A tryptophan, exposed on a helix beside a proline-bearing loop, is the most distinctive residue of this site on a histidine kinase from Actinosynnema. From there the surface runs across a few strands to a helix near the N-terminus. The structures and binding effects described here are all computed, and nothing has been measured.

Target sequence: MTLLIPLVNLERLTEATRYDTTSPALRGKLDLLVKQSADRLGMKIGLANFVMGATTHAIASHGADTGMIEAGIPAEWSFCSRVVLTGCDYTVTDATADPSWQDTPAVTVIGARSYAGVPLVAPNGQVVGAHCVVDSKRREFDAAELAHLRESAKEIMRVMQDYRSTTEG

Starting binder, 67 residues: SLSEEQKEEIEEVFEEFNEKSSELARELERRVEFNGGKLTEESFEIMEEMNELFHEMIEEVKEVQRQ

Computed backbone of the complex, before any changes:
Amino acid sequence: MTLLIPLVNLERLTEATRYDTTSPALRGKLDLLVKQSADRLGMKIGLANFVMGATTHAIASHGADTGMIEAGIPAEWSFCSRVVLTGCDYTVTDATADPSWQDTPAVTVIGARSYAGVPLVAPNGQVVGAHCVVDSKRREFDAAELAHLRESAKEIMRVMQDYRSTTEG
Amino acid sequence: SLSEEQKEEIEEVFEEFNEKSSELARELERRVEFNGGKLTEESFEIMEEMNELFHEMIEEVKEVQRQ
């Protein structure tokens, strides 16, 4: 089943759509923030992804193939879906050795091996996506590194507020 | 606040988006499997189409909210 039913939540999806993620100015600011996370943690790829019902969409990226970054991918291929489903940080030390991931397109098609991701939480409490770092190498993450990612995620959402549509109600 | 009509319209937009994006996601999975786990030009076209659907959905929701 390609629809992840817990991801299909009207309040969550409505909040996600309020941000003008097509703005080049927003994209430029967010790309710098995810780059800072990747650099700080020594990881190749930094991302901010919105997670929808069946697909994920990068709203910021650093270090990844441009074609893959600009494209939508199935939510089941993305580690970020786990972050949104639980509302919690999620780490994978080695996806090639993880029974949940080793035979999935995240590994076999995309080539991801290590992942650390944290929720992107909107002011109304909705988890609209995840901020993450990814690499093709095995990597353990500690609590201090996750704390840095959470700080970056908060800054991402703070910047996003300047690009949020005003609600008339 | 959104009217009840606007809320129903937005829900319909999301339902259509979820249905269409699920169809594209399944098609992408089938094509990748058929091609031995490799992304092809057709695979990237499907991925771009999923992004286009996402942006169209955003614009439709914004249009409903402006009414």
């Amino acid at each position: 089943m390609t629809l992840l039913i817990p991801l299909v939540n009207l309040e969550r999806l409505t909040e996600a759509t309020r941000y003008d993620t097509t703005s080049p100015a927003l994209r430029g600011k967010l790309d710098l923030l995810v780059k800072q996370s990747a650099d700080r943690l020594g990881m190749k790829i930094g991302l901010a992804n919105f997670v929808m019902g069946a697909t994920t969409h990068a709203i910021a990226s650093h270090g990844a193939d441009t074609g893959m970054i600009e494209a939508g991918i199935p939510a089941e291929w993305s580690f970020c879906s786990r972050v949104v489903l639980t509302g919690c940080d999620y780490t994978v030390t080695d996806a090639t050795a993880d029974p949940s991931w080793q035979d999935t397109p995240a590994v076999t098609v995309i080539g991801a091996r290590s992942y650390a991701g944290v929720p992107l939480v909107a002011p109304n409490g909705q988890v609209v996506g995840a901020h993450c770092v990814v690499d093709s190498k095995r990597r353990e993450f500690d609590a201090a590194e996750l704390a840095h990612l959470r700080e970056s995620a908060k800054e991402i959402m703070r910047v996003m507020q300047d690009y949020r549509s005003t609600t008339e109600g | 606040s959104l009217s009840e009509e606007q809320k129903e319209e937005i829900e319909e937009v999301f339902e259509e988006f979820n249905e269409k994006s699920s169809e594209l996601a399944r098609e992408l999975e089938r094509r990748v499997e058929f091609n031995g786990g490799k992304l092809t030009e057709e695979s990237f076209e499907i991925m771009e189409e999923m992004n286009e659907l996402f942006h169209e959905m955003i614009e439709e929701v914004k249009e409903v909210q402006r009414q």

The binder is two helices joined by a loop. Near that loop, its Leu28, Glu29 and Val32 meet target Trp77, while its Met47 lies against target Met68 and Ala71. In the middle, binder Phe17 and Phe54 cover target Met52. At the far end, binder Phe14, Met57 and Ile58 rest on the target helix carrying Thr17.

## Candidate 1: E27Q

E27Q leaves predicted affinity about the same. Neither glutamate nor glutamine at this position in the binder's first helix makes steady contact with the target, so the charge probably matters little. The starting design remains the running best.

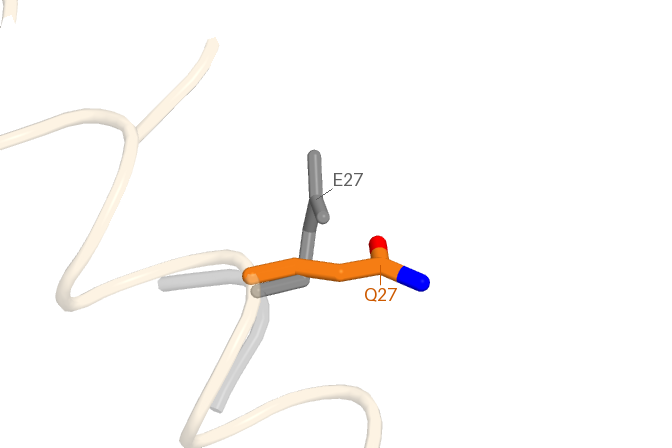
E27Q, with the old side chain gray and the new one orange; target residues, blue in these close-ups, are too distant to be drawn here. Throughout, dashed lines are the polar contacts of just the one model drawn; the description keeps to bonds found in a majority of the models.

## Candidate 2: V32T+M47I+H55T

With V32T+M47I+H55T, predicted affinity is much lower, and the edits are dropped. Binder Thr32 still touches target Trp77, but binder Thr55 loses the histidine's contact with target Thr22. Binder Ile47 keeps only target Ala71, giving up Met68 and a backbone-to-backbone hydrogen bond with Gly72. A branched side chain may fit worse there than flexible methionine, though no edit is isolated.

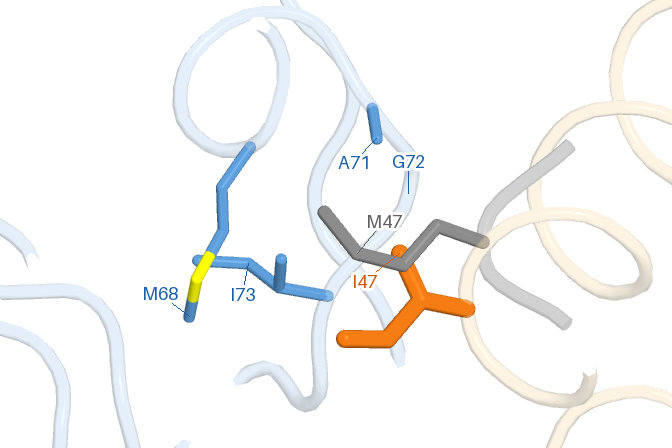
M47I with target Met68, Ala71, Gly72 and Ile73.

## Candidate 3: E11R+M47L

E11R+M47L also gives much lower predicted affinity and is discarded. Binder Glu11 only grazes target Leu10, whereas binder Met47 is well engaged. The candidate has no reliable modelled placement, so new contacts cannot be read. Replacing Met47 is the common thread with the previous candidate, which is suggestive, but the charge reversal could contribute.

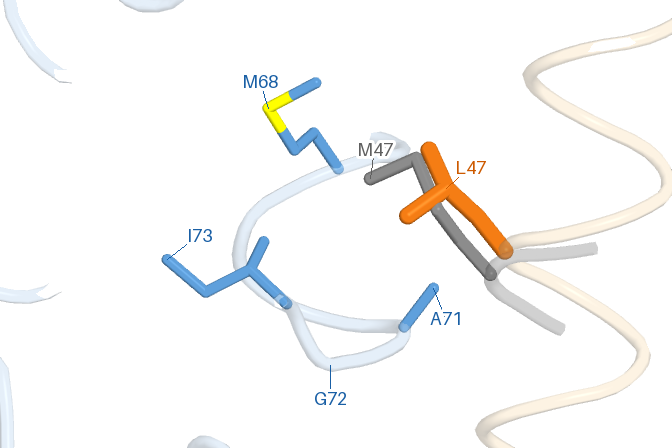
M47L with target Met68, Ala71, Gly72 and Ile73.

## Candidate 4: S21T

Predicted affinity is higher with S21T, which becomes the running best. The binder's serine, midway along the first helix, only brushes target Ala54 and Thr55. Threonine adds a methyl group and settles against that Thr55, plausibly filling a small gap. Binder Val61 also gains contact with target Thr17.

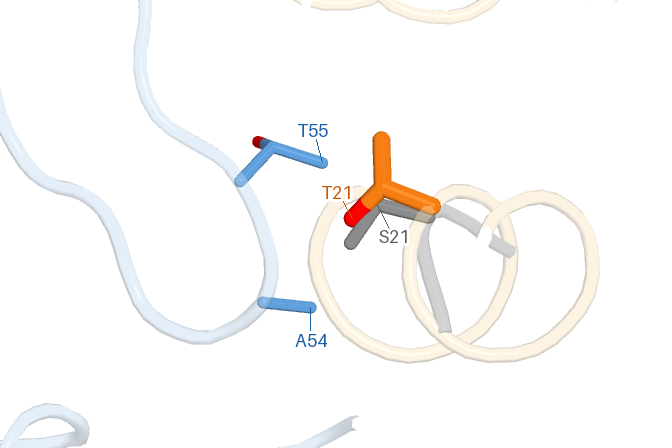
S21T beside target Ala54 and Thr55.

## Candidate 5: K7R+V32A

K7R+V32A makes little difference to predicted affinity and is not kept. Binder position 7 stays clear of the target with either basic residue. Binder Val32 only skims target Trp77 and Val109 in the running best, and alanine packs against the tryptophan, so a small side chain seems sufficient.

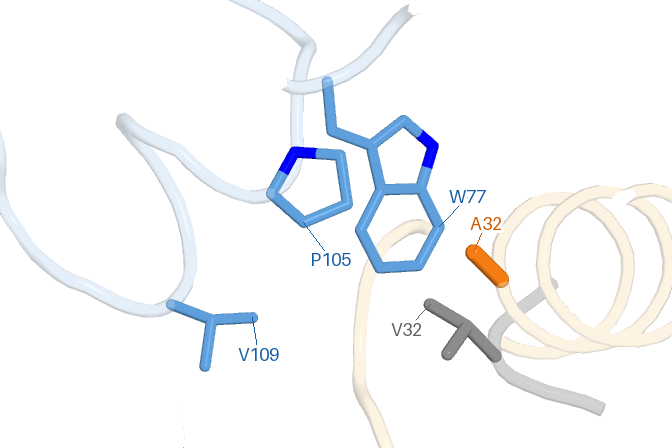
V32A near target Trp77, Pro105 and Val109.

## Candidate 6: F17H

After F17H, predicted affinity is essentially unchanged, and the running best stands. The more polar ring loses the phenylalanine's packing on target Met52. Next door, binder Asn18 gains contact with target Val8 and Gly53 and a hydrogen bond to the Ala54 backbone, which may compensate.

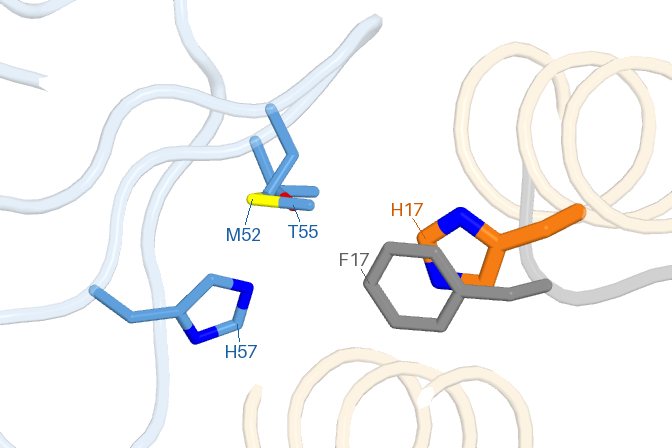
F17H near target Met52, Thr55 and His57.

## Candidate 7: T21I+L39E

T21I+L39E yields much lower predicted affinity and is set aside. Before the edits, binder Thr21 rests on target Thr55, and Leu39 in the binder's loop rests on target Met68 and Val109. Afterwards no dependable pose emerges. A carboxylate would suit that hydrophobic patch poorly, and isoleucine may crowd position 21; either could be responsible.

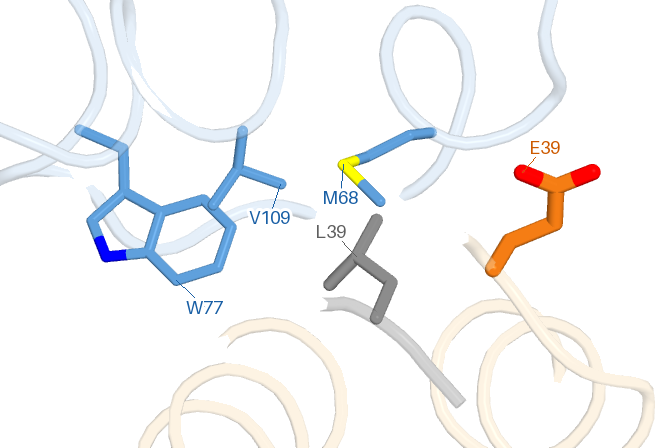
L39E with target Met68, Trp77 and Val109.

## Candidate 8: S22E

Predicted affinity holds about level with S22E, which is not adopted. Serine and glutamate alike make only glancing contact with target Ala54. This binder position appears to lie at the rim, where a charge can stay in water.

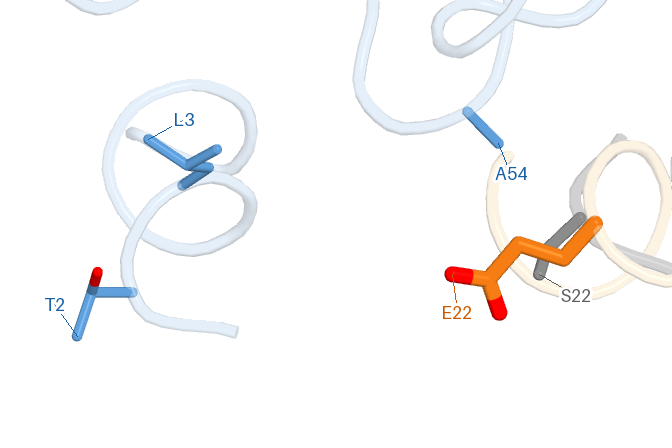
S22E near target Thr2, Leu3 and Ala54.

## Candidate 9: I58Q

I58Q brings no clear change in predicted affinity, so the isoleucine stays. It packs from the binder's second helix against target Thr17, while glutamine instead hydrogen-bonds to the target's Thr21. Threonines offer both methyl and hydroxyl groups, which may be why either chemistry serves here.

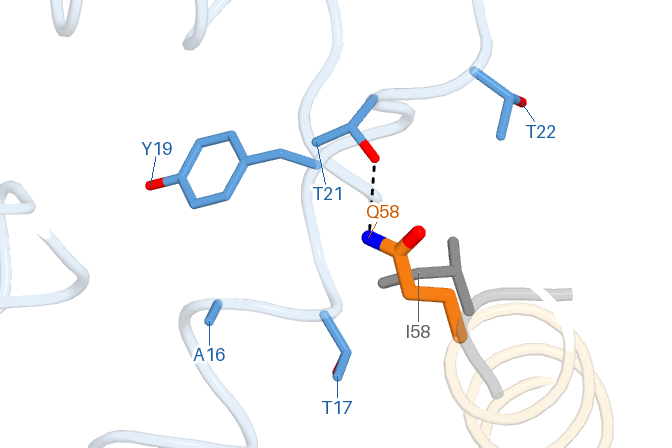
I58Q among target Ala16, Thr17, Tyr19, Thr21 and Thr22.

## Candidate 10: M50I

For M50I, predicted affinity is about the same, and the edit is not carried forward. Binder Ile50 keeps the methionine's contact with target Thr55 and trades target Ile73 for Gly72. Some contacts lapse elsewhere, including binder Thr21 on target Thr55, yet methionine's length seems dispensable at position 50.

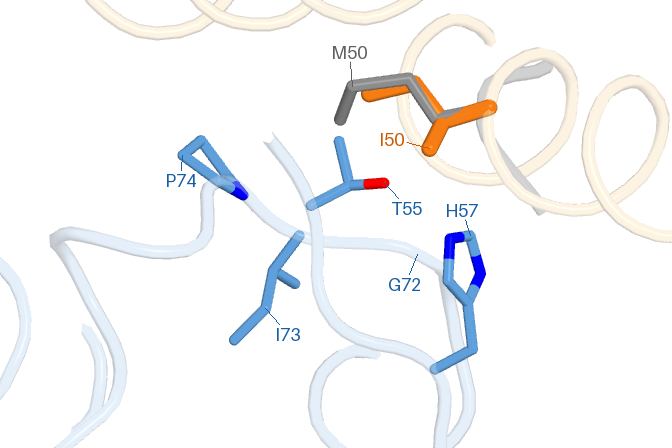
M50I with target Thr55, His57, Gly72, Ile73 and Pro74.

## Candidate 11: A25R

A25R results in much lower predicted affinity and is rejected. Binder Ala25 sits against target Pro74. Arginine keeps that contact, reaches target Leu4 and forms a salt bridge with target Glu76. However, binder Glu29 loses its packing and hydrogen bond with target Trp77, and binder Met47 leaves target Ala71. The bulk probably disturbs the close fit, costing more than the salt bridge returns.

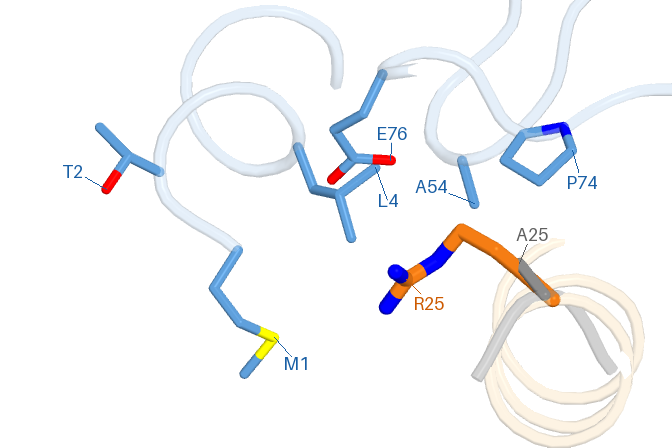
A25R with target Met1, Thr2, Leu4, Ala54, Pro74 and Glu76.

## Candidate 12: T21F+S22Y+H55L

Predicted affinity is much lower for T21F+S22Y+H55L, and the running best is retained. The edits replace binder side chains that meet target Thr55, Ala54 and Thr22, respectively, and leave the binding pose uncertain. Adjacent aromatic rings may not fit where the first helix runs close to the target. That would agree with the candidate containing T21I, though neither isolates position 21.

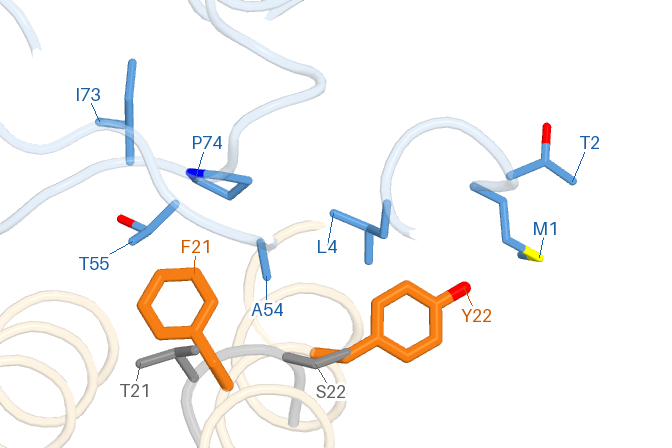
T21F+S22Y near target Met1, Thr2, Leu4, Ala54, Thr55, Ile73 and Pro74.

## Candidate 13: Q65H

Q65H has higher predicted affinity and takes over as the running best. Near the binder's C-terminus, glutamine scarcely reaches target Ser165. Histidine packs against and hydrogen-bonds to both Ser165 and Thr167 in the target's tail, where a flat, polar ring seems well suited to the hydroxyl groups. Binder Ile58 and Lys62 also pick up target Thr22 and Asp20, respectively.

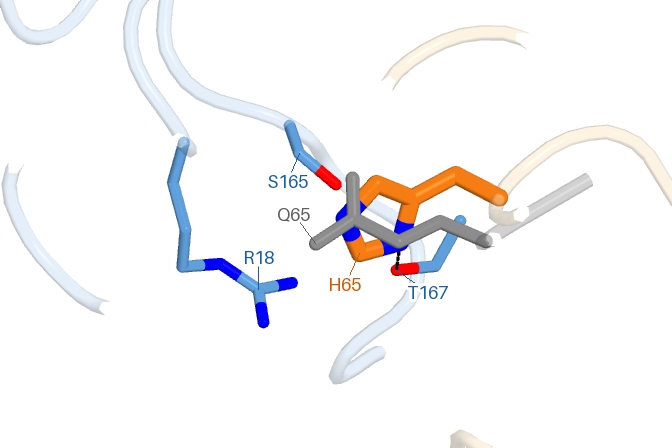
Q65H with target Arg18, Ser165 and Thr167.

## Candidate 14: E11A+V61A

With E11A+V61A, predicted affinity is higher again, and both edits are kept. Binder Ala11 still touches target Leu10, and binder Ala61 still touches target Thr17. Binder Ile10 gains target Thr14, while binder His65 trades target Thr167 for a hydrogen bond to Thr17. Smaller side chains may let this end settle closer to the target helix, but their separate contributions are unknown.

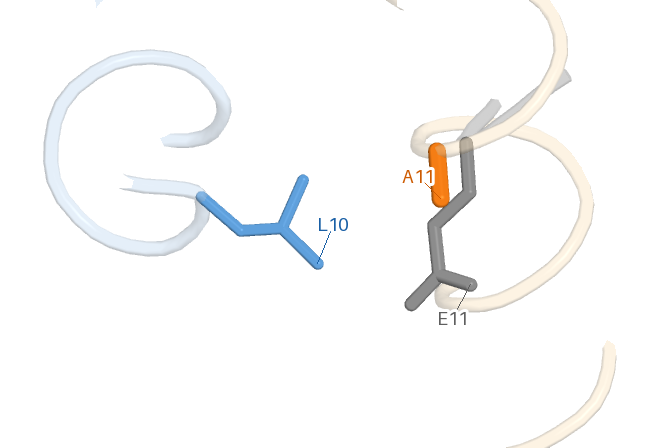
E11A beside target Leu10.

## Candidate 15: L39I

L39I leaves predicted affinity much as it was, and leucine is retained. In the binder's loop, isoleucine keeps target Met68 and Val109 but loses Trp77, while binder Phe44 gains target Gly67. Hydrophobic character probably matters more here than exact shape.

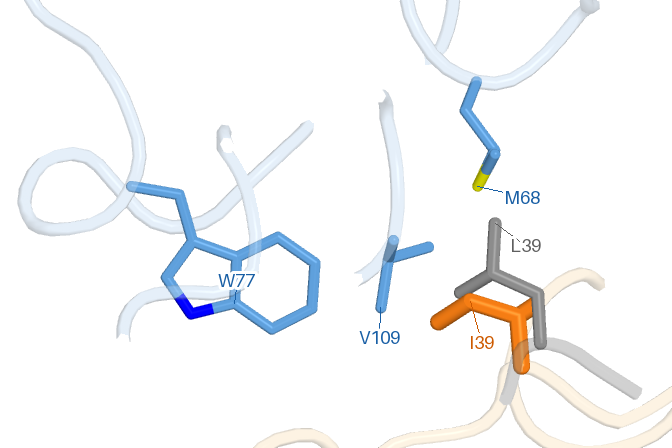
L39I with target Met68, Trp77 and Val109.

## Candidate 16: F17H+A25V

Predicted affinity is lower with F17H+A25V, so neither edit is kept. Binder His17 only grazes target Met52, where phenylalanine packs, and binder Val25 touches target Pro74 as alanine does. F17H alone was neutral in an earlier background, so suspicion falls on valine. Together with A25R, this suggests little spare room beside the proline.

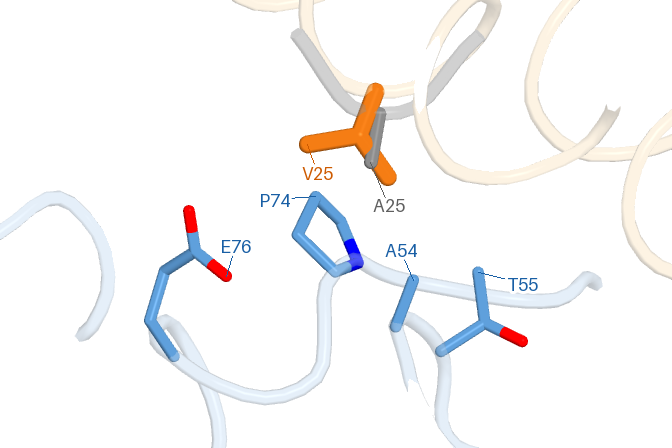
A25V near target Ala54, Thr55, Pro74 and Glu76.

## Candidate 17: L2D+H55N

L2D+H55N produces no appreciable shift in predicted affinity and is passed over. At the binder's N-terminus, aspartate gives up leucine's packing on target Arg18 without forming a salt bridge, and just brushes target Thr167. Binder Asn55 preserves the histidine's contact with target Thr22, so a ring seems unnecessary there.

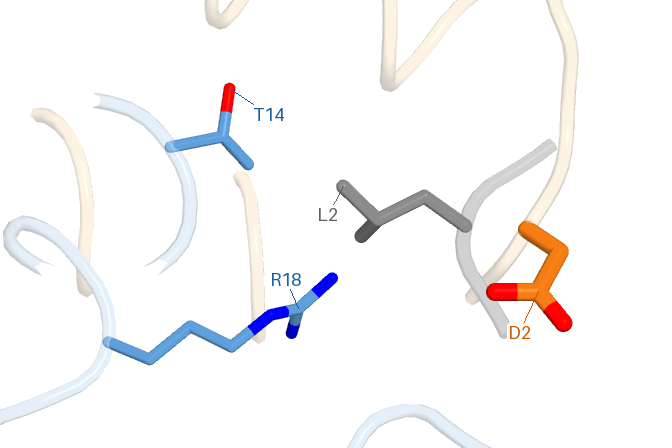
L2D near target Thr14 and Arg18.

## Candidate 18: F14D+E48I+M50T

F14D+E48I+M50T gives higher predicted affinity and becomes the running best. Binder Asp14 keeps target Leu13 but loses Met52, and binder Ile48 grazes target Glu70 instead of Ala71. Binder Thr50 holds target Thr55 and Gly72, leaving Ile73 to binder Met47, while binder Asn51 gains target Glu70. Removing a negative charge near that glutamate may help, but the contacts neither clearly explain the gain nor single out an edit.

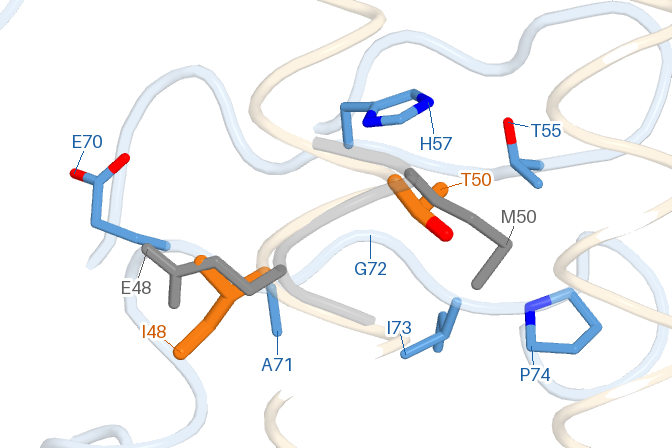
M50T+E48I with target Thr55, His57, Glu70, Ala71, Gly72, Ile73 and Pro74.

## The final design

The best design overall carries E11A+F14D+S21T+E48I+M50T+V61A+Q65H. Its predicted affinity is much higher than that of the start, and its interface is modelled with confidence.

Final sequence: SLSEEQKEEIAEVDEEFNEKTSELARELERRVEFNGGKLTEESFEIMIETNELFHEMIEEAKEVHRQ

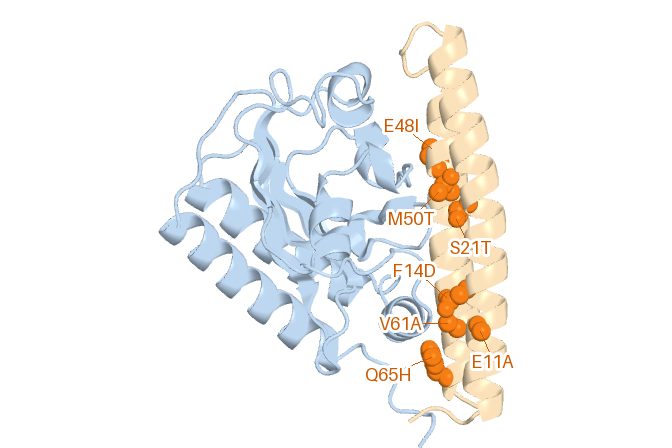
The final complex, with the target pale blue, the binder pale orange and the side chains that differ from the start as orange spheres.

## What this target wants

The predictions favor hydrophobic cover around target Trp77, Pro74 and Val109, supplied by binder Leu28, a small residue at 32 and leucine or isoleucine at 39. They favor keeping binder Met47 against target Met68, Ala71 and Ile73, although it was never replaced alone. In the middle, binder Phe54 covers target Phe50, Met52, His57 and Ile59, and binder Asn51 hydrogen-bonds to target His57 and Glu70; neither was varied.

Where the binder runs closest, the predictions favor compact side chains: alanine at 25 against target Pro74 and threonine at 21 against target Thr55. Alanines at 11 and 61 are favored as a pair, and Asp14, Ile48 and Thr50 as a group. At the polar end, binder His65 is preferred among target Thr17, Arg18 and Ser165, and binder Lys62 pairs with target Asp20.

The clearest thing to avoid is bulk at binder position 25, even when it brings a salt bridge. On evidence from combined edits, the predictions also disfavor large residues at 21, a negative charge at 39 and branched replacements for Met47.